The starting design is a nanobody modelled against the bacterial UPF0225 protein ETU37_19980, with its CDR2 loop at the centre of the interface.

Target: MGEPCPCGSGGPYVACCDPLHDGGAAATAEALMRSRYAAYALDRTDYVFRTWHPRTRPDDLTSAPMTWLGLDVLRTEDGGPDDDTGVVEFVARYQGPRGVERVHEVSRFERRAGRWVYVDGVVS

Starting design: EVQLVESGGGLVQPGRSLTLSCAASGFTVFTNMMGWYRQAPGKQRELVAAIFRFLMKYADSVKGRFTISRDNAKNSIYLQMNSLRPEDTALYYCAAGDGKGEFDYWGQGTQVTVSS

Predicted starting complex, target first:
Amino acid sequence: MGEPCPCGSGGPYVACCDPLHDGGAAATAEALMRSRYAAYALDRTDYVFRTWHPRTRPDDLTSAPMTWLGLDVLRTEDGGPDDDTGVVEFVARYQGPRGVERVHEVSRFERRAGRWVYVDGVVS
Amino acid sequence: EVQLVESGGGLVQPGRSLTLSCAASGFTVFTNMMGWYRQAPGKQRELVAAIFRFLMKYADSVKGRFTISRDNAKNSIYLQMNSLRPEDTALYYCAAGDGKGEFDYWGQGTQVTVSS
């Protein structure tokens, strides 16, 4: 009932990312980004693909079987309810073959037909 | 200058395992589509496995037996091949591309031969 959302928002999944995974629209780029992280963590590959901008989305792949260890959102730039573009900078941690690994990304998001989608990002 | 260098091929008995490695230079493997292809004599080159960020694909004939993986620190990808069969005999290529279905860079290949 109160399982924590994998995205690290501090709330339960059913009140955080579950409604978005069930078809609701993310209000902000950050909310979309957090919901995509949760989808990776829960092996919801369909959600990952349908929230990816068609121009940049890779073809015909599935999610990796990974153990995700946490997400820290470091900053956002635009991406609010009235914006059409947004940037989210984050660090995500996962269990790699040689121990804990991280990805640090500055991700770009756009609103398409009223819904936020992931475009691409710069990894460092 | 982009380079892909495969290693780890060899002659093995059916049922055994091999690990292929591909070391990349001139680009970052995490942010590019990386794949393993194979080509048996007289056959077309076919995709075996691909990896892009946290997404993967496997040919149906290798699902459950082969695992693609990535080591970002070594800028390398690997193909763990378990339960090898004679029909897995082929020249195996490492490939890199931009993720839209085309691979622009190819290694020279490493031979895997599975026979009694």
């Amino acid at each position: 009932m109160g399982e924590p959302c994998p995205c690290g928002s501090g709330g339960p999944y059913v009140a955080c990312c579950d409604p978005l995974h069930d078809g609701g629209a993310a209000a902000t780029a950050e909310a979309l980004m957090r919901s995509r992280y949760a989808a990776y963590a829960l092996d919801r590959t369909d959600y990952v693909f349908r929230t990816w901008h068609p121009r940049t989305r890779p073809d015909d792949l599935t999610s990796a079987p990974m153990t995700w260890l946490g997400l820290d959102v470091l900053r956002t730039e635009d991406g609010g309810p009235d914006d059409d573009t947004g940037v989210v900078e984050f660090v995500a941690r996962y269990q790699g073959p040689r121990g804990v690994e991280r990805v640090h990304e500055v991700s770009r998001f756009e609103r398409r037909a009223g819904r936020w989608v992931y475009v691409d990002g710069v990894v460092s | 200058e982009v380079q892909l260098v495969e290693s780890g091929g060899g002659l093995v008995q059916p049922g055994r395992s091999l690990t292929l490695s591909c070391a990349a230079s001139g680009f970052t493997v995490f942010t590019n589509m990386m794949g393993w292809y194979r080509q048996a004599p007289g056959k077309q080159r076919e995709l075996v496995a691909a990896i892009f960020r946290f997404l993967m694909k496997y040919a149906d004939s290798v699902k459950g037996r082969f695992t693609i993986s990535r080591d970002n620190a070594k800028n390398s990808i690997y193909l763990q091949m378990n339960s090898l069969r004679p029909e897995d005999t082929a020249l195996y290529y490492c490939a890199a591309g931009d993720g839209k279905g085309e691979f622009d860079y190819w290694g020279q290949g490493t031979q895997v031969t599975v026979s009694s």

All structures and binding effects here are predicted, not measured, and may be mistaken. Residues are numbered sequentially along each chain, not by an antibody scheme.

In CDR2, binder F54 rests among target Y40, M66, W68, Y94 and V103, while binder F52 and L55 share target W52 and L61. Binder R53 and K57 form salt bridges with target E105 and D60, respectively. From CDR1, F30 and T31 cover target V123, and from CDR3, K100 hydrogen bonds to the backbone of a target loop at P54 and R57.

The first mutation, L55Y, replaces a leucine lying against target F49, W52, L61, T62 and S63. Predicted binding moves sharply downward, and the starting design remains the current lead. The variant cannot be placed reliably on the target, perhaps because this largely nonpolar pocket has neither room nor a partner for the tyrosine hydroxyl.

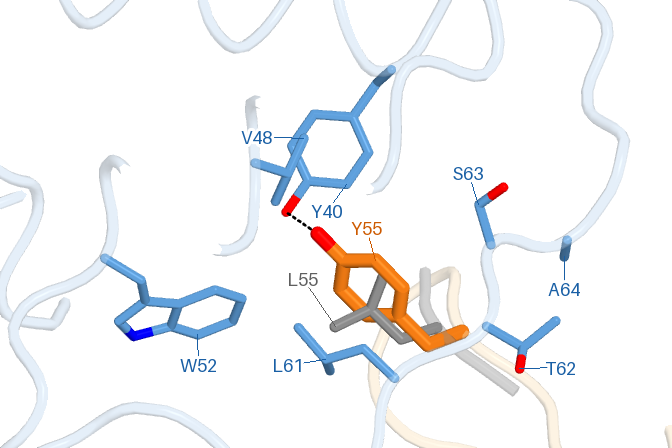
L55Y is shown with the old side chain in gray, the new one in orange and target residues, including Y40, W52 and L61, in blue. Only one of the repeated predictions is pictured each time, with dashes for its possible hydrogen bonds; the text counts only contacts that most of the models share.

G99I adds a side chain in CDR3, where glycine only grazes target P58 and D59. When it is applied, binding is expected to strengthen. The isoleucine lies against target T56 and R57, probably covering loop surface that glycine leaves open. This variant becomes the current lead.

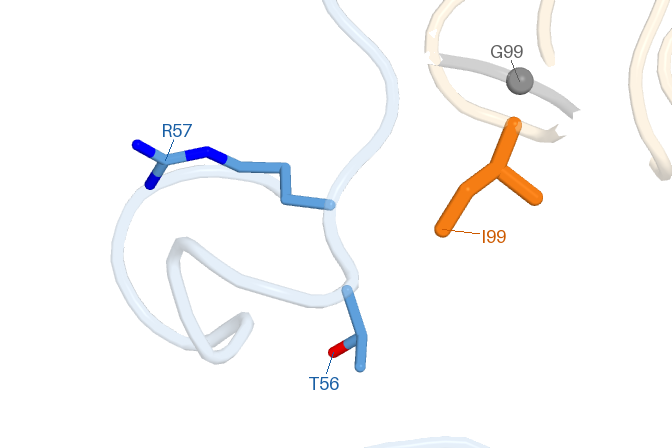
G99I is shown beside target T56 and R57.

R53K changes an arginine that forms a salt bridge with target E105 and a hydrogen bond with target Y118. With lysine, the computed affinity falls, so arginine stays. Both interactions survive, and the contacts therefore do not explain the loss. Arginine's broad guanidinium group may simply meet these partners with better geometry.

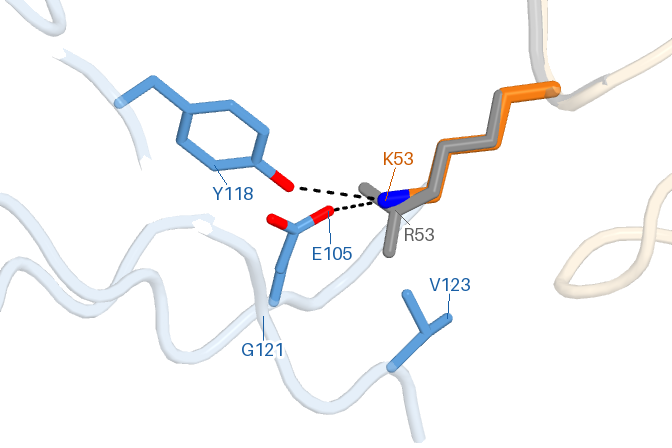
R53K is shown with target E105, Y118, G121 and V123.

In L55F/M56Y/I99S, the outgoing leucine fills the pocket of target Y40, F49, W52 and L61 to S63. The methionine touches target A64 and pairs backbones with target T62, and the isoleucine meets target T56 and R57. The prediction is improved binding, and all three mutations are carried forward. Binder F55 and Y56 keep their predecessors' partners, while S99 hydrogen bonds to the backbone of target T56. Binder F52 also gains contact with target L61, and binder K100 with target T56. Fuller aromatic packing and the new hydrogen bond are both plausible causes, but this variant cannot separate them.

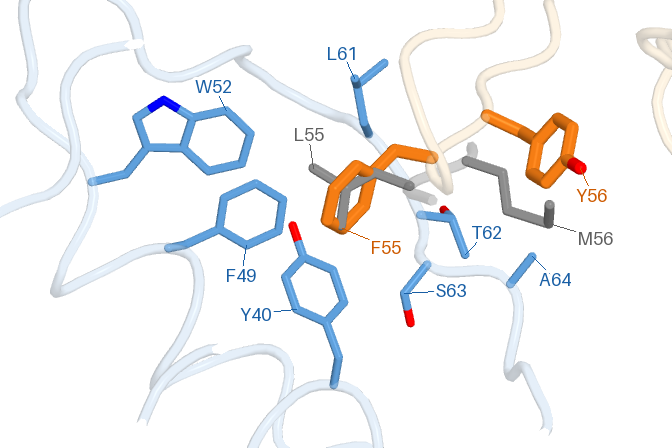
L55F and M56Y are shown with target Y40, F49, W52 and L61 to A64.

K100W replaces a lysine that hydrogen bonds to the target backbone at P54 and R57, leans on target T56 and forms a salt bridge with target D59. Against the current lead, the variant is predicted to bind far more weakly and is set aside. Tryptophan merely brushes target P58 and D59, binder S99 loses its hydrogen bond, and binder K57 leaves target L61. A bulky, neutral ring apparently cannot replace an ammonium group among carbonyls and a carboxylate.

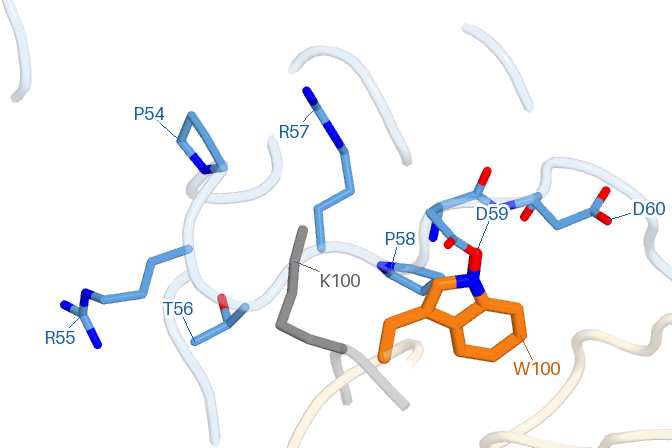
K100W is shown along the target loop from P54 to D60.

T28L/F52Y/F55L alters a threonine on target V123, a phenylalanine on target W52, P58 and L61, and the phenylalanine in the pocket. The predicted direction of binding is downward, and the current lead holds. Binder L28 hardly reaches target V123, binder Y52 loses target L61, and binder L55 loses target Y40. Binder F54 picks up that Y40 contact but gives up its backbone hydrogen bond to target A64. Looser packing may be responsible, though no single mutation can be blamed.

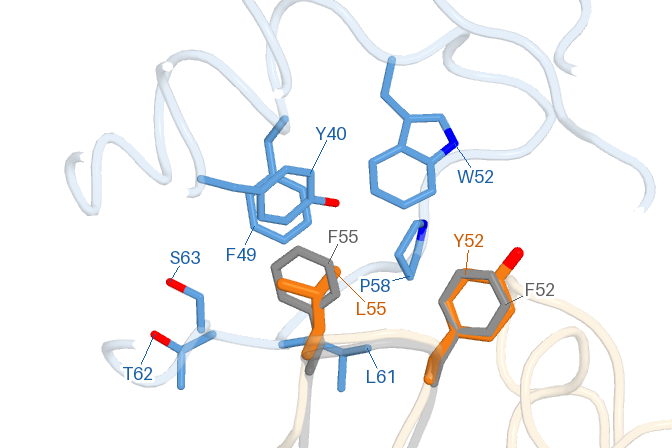
F55L and F52Y are shown with target Y40, F49, W52, P58 and L61.

F52Y/F55L/Y56T changes the same two phenylalanines, along with the tyrosine that rests on target A64 and pairs backbones with target T62. With these mutations, modelled binding weakens greatly, and none is kept. Binder positions 52 and 55 again lose target L61 and Y40, respectively. The new threonine retains the backbone bond but no longer covers target A64, which suggests that backbone pairing needs the support of side-chain packing.

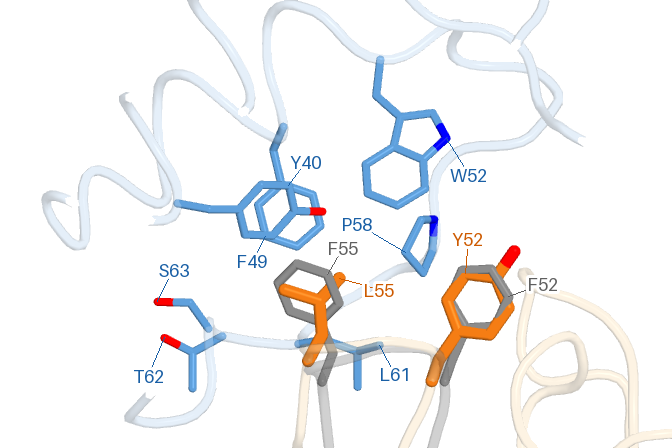
F55L and F52Y are shown amid target Y40, W52, P58 and L61 to S63.

T31I/F52L/S99N replaces the threonine on target V123, the phenylalanine on target W52, P58 and L61, and the serine bonded to target T56. Predicted affinity stays about where it was, so the current lead is retained. Binder I31 still meets target V123, and binder L52 keeps target P58 and L61 while losing W52. The asparagine preserves the hydrogen bond and adds contact with target P58. These positions seem tolerant, although small gains and losses could be cancelling.

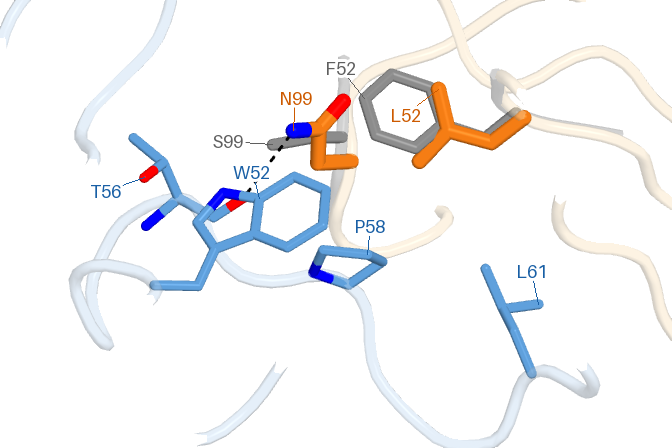
S99N and F52L are shown with target W52, T56, P58 and L61.

F54I/F55I/K100R changes the pocket phenylalanine, the loop-binding lysine and binder F54, which contacts target M66, W68, Y94 and V103 and pairs backbones with target A64. The prediction is much weaker binding than the current lead, and the variant is dropped. No dependable bound arrangement emerges. Branched isoleucines may fit poorly where flat rings sat, but their effect cannot be separated from that of the arginine.

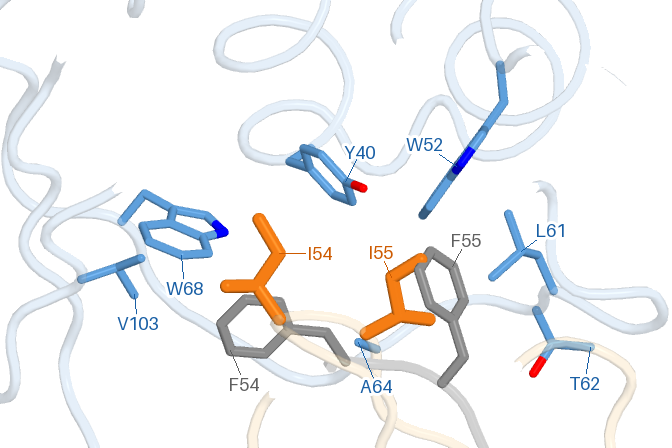
F55I and F54I are shown with target Y40, W52, L61, W68 and V103.

K100Y replaces only the lysine that engages target P54, T56, R57 and D59. Compared with the current lead, this variant is expected to bind far more weakly, so lysine stays. Tyrosine finds no lasting contact, and binder S99 loses its bond to target T56. As with tryptophan, the likely cause is the loss of a slender, charged hydrogen bond donor.

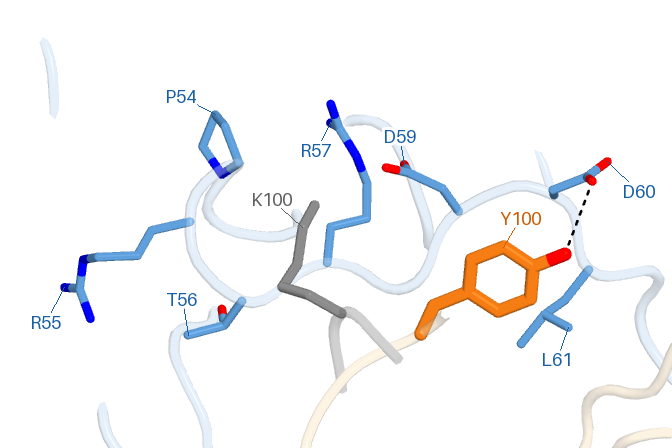
K100Y is shown near target P54, T56, R57 and D59.

F55L/Y56I/S99G exchanges the ring in the pocket, the ring on target A64 and the serine bonded to target T56. Computed binding heads steeply downward, leaving the current lead in place. The leucine loses target Y40, the isoleucine keeps the tyrosine's contacts, and the glycine pairs backbones with target D59. Binder K57 and K100 also lose some packing. The smaller side chains probably fill the interface less completely.

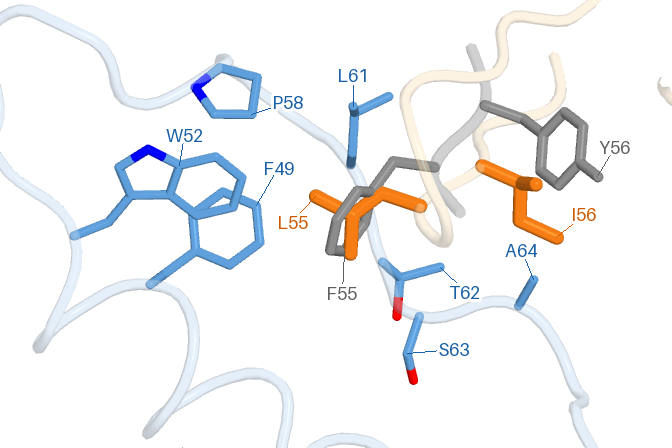
F55L and Y56I are shown with target F49, W52 and L61 to A64.

F55L/Y56I/K100R replaces the same two rings, together with the lysine that bridges to target D59. When these mutations are applied, binding is predicted to weaken greatly, and they are not kept. The leucine now retains target Y40 but loses S63, the isoleucine holds the tyrosine's contacts, and the arginine has no stable partner. Positive charge alone appears insufficient at binder position 100, although the CDR2 changes may share in the loss.

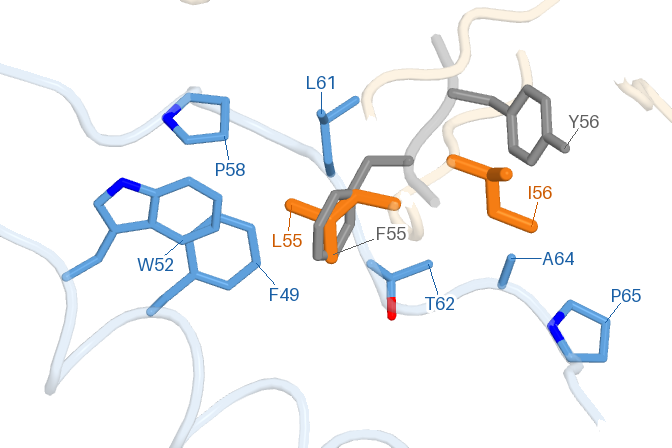
F55L and Y56I are shown beside target F49, W52, L61, T62, A64 and P65.

F54W/F55Y/S99Y enlarges the phenylalanine by target W68 and Y94, the phenylalanine by target F49 and W52, and the serine at target T56. Predicted affinity falls a long way, and the current lead stands. The model gives no trustworthy placement from which to read contacts. Crowding is a reasonable guess, and it would agree with the result for L55Y.

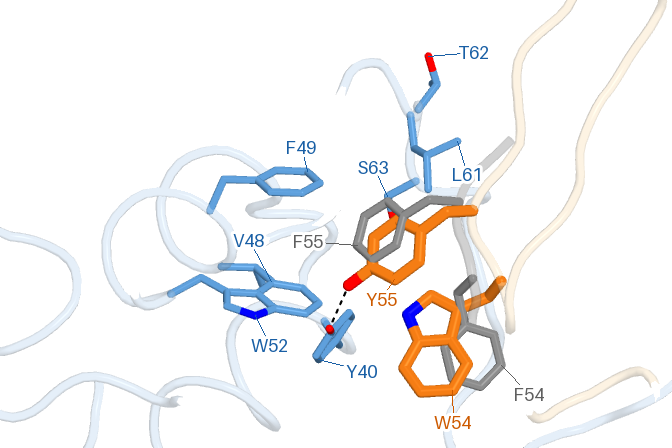
F55Y and F54W are shown with target Y40, V48, F49, W52 and L61.

F52E/K100N changes the phenylalanine on target W52, P58 and L61 and the lysine held by the adjoining target loop. Binding is computed to be far weaker than for the current lead, and the variant is discarded. Its position on the target is uncertain. Glutamate would bring a charge onto nonpolar surface, while asparagine lacks lysine's reach and charge, so either could contribute.

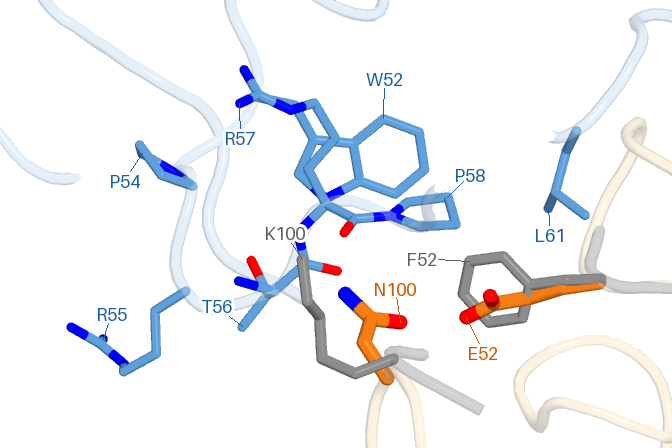
K100N and F52E are shown with target W52, P54, R57, P58 and L61, with the variant laid onto the earlier design's pose.

F54L alters just the ring that contacts target M66, W68, Y94 and V103, at a residue whose backbone bonds to target A64. This variant is predicted to bind more weakly than the current lead, so phenylalanine remains. Leucine reaches only target W68 and Y94, and the backbone bond disappears. It is nonpolar but seems too small to span the patch.

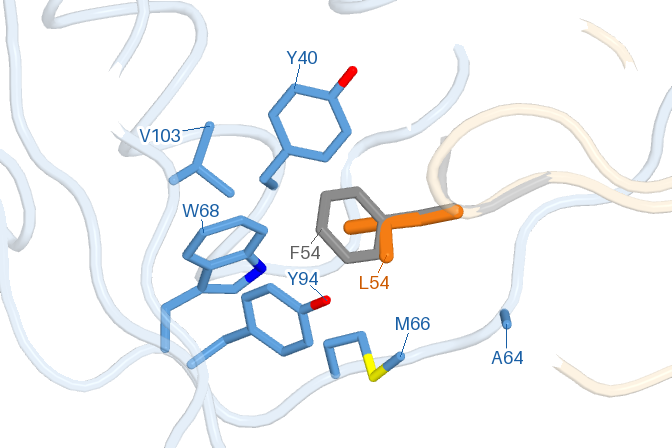
F54L is shown with target Y40, A64, M66, W68, Y94 and V103.

M33T/Y56L/K100R replaces the methionine on target L61, the tyrosine on target A64 and the lysine in the target loop. Predicted binding turns sharply downward, and the variant is left behind. The threonine makes no consistent contact, while the leucine preserves the tyrosine's interactions. The arginine lies against target R55 without lysine's hydrogen bonds or salt bridge. Losing those polar bonds probably matters, though the lost methionine packing may count too.

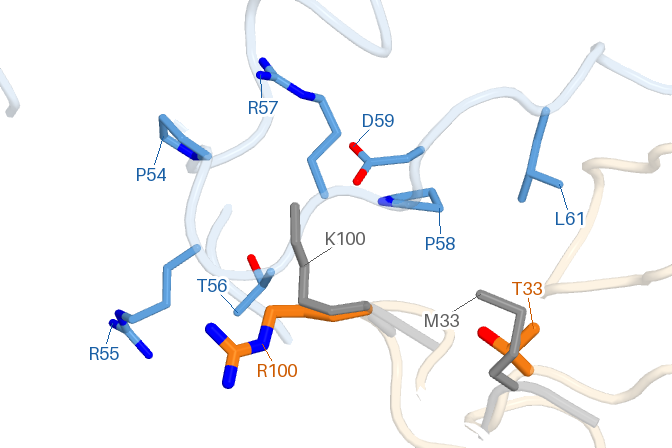
K100R and M33T are shown with target P54 to D59 and L61.

T28I/F52M changes the threonine on target V123 and the phenylalanine on target W52, P58 and L61. With this pair, binding is expected to strengthen, and the variant becomes the current lead. The isoleucine only skims target V123, and the methionine keeps just target P58. Nearby, binder R53 settles against target W52, and binder Y56 gains a hydrogen bond to the backbone of target A64 as binder F54 loses its own. The mutated residues' contacts do not explain the gain. A flexible methionine may let CDR2 adjust, but neither mutation is tested alone.

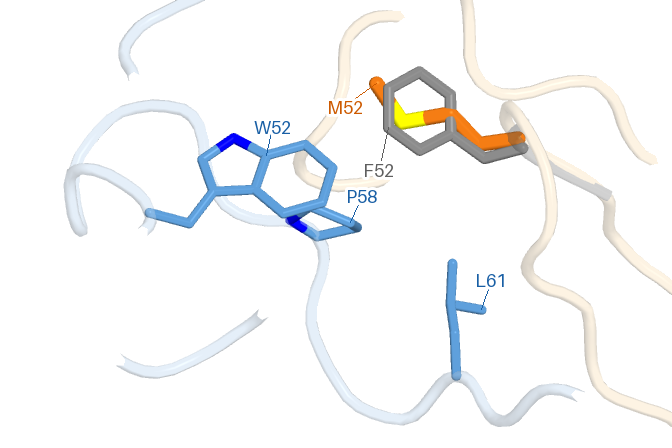
F52M is shown with target W52, P58 and L61.

This variant is the best of the series. It differs from the starting design by T28I/F52M/L55F/M56Y/G99S and is predicted to bind far better.

Final design: EVQLVESGGGLVQPGRSLTLSCAASGFIVFTNMMGWYRQAPGKQRELVAAIMRFFYKYADSVKGRFTISRDNAKNSIYLQMNSLRPEDTALYYCAAGDSKGEFDYWGQGTQVTVSS

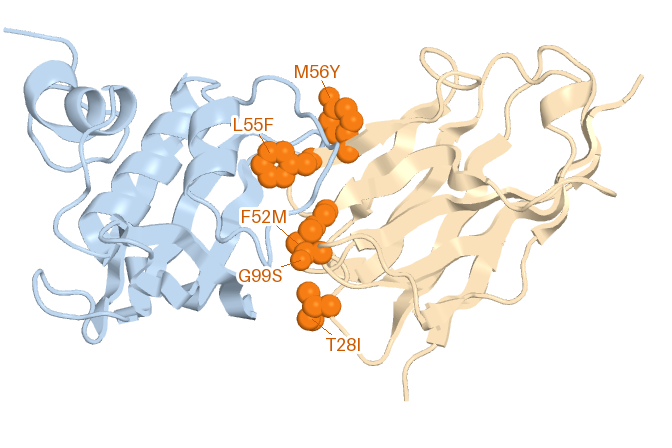
The final complex is shown with the target in pale blue, the binder in pale orange and the side chains that differ from the start as orange spheres.

Against this target, the predictions favor an aromatic centre flanked by specific polar contacts. Binder positions 54 and 55 both do best with phenylalanine, the first spanning target M66, W68, Y94 and V103 and the second filling the pocket of target Y40, F49, W52 and L61. Lysine is favored at binder position 100, where it engages the target's loop backbone and D59, and arginine at binder position 53, facing target E105 and Y118. With less direct evidence, the predictions also favor tyrosine at binder position 56, a small hydrogen bonding residue at 99 and a nonpolar residue at 52, which need not be aromatic.

The clearest things to avoid in the binder are tyrosine at 55, aromatic rings at 100, leucine at 54 and lysine at 53. Arginine at 100, tyrosine or glutamate at 52, and smaller side chains at 55 and 56 together also accompany weaker predicted binding, though only in variants that carry several mutations.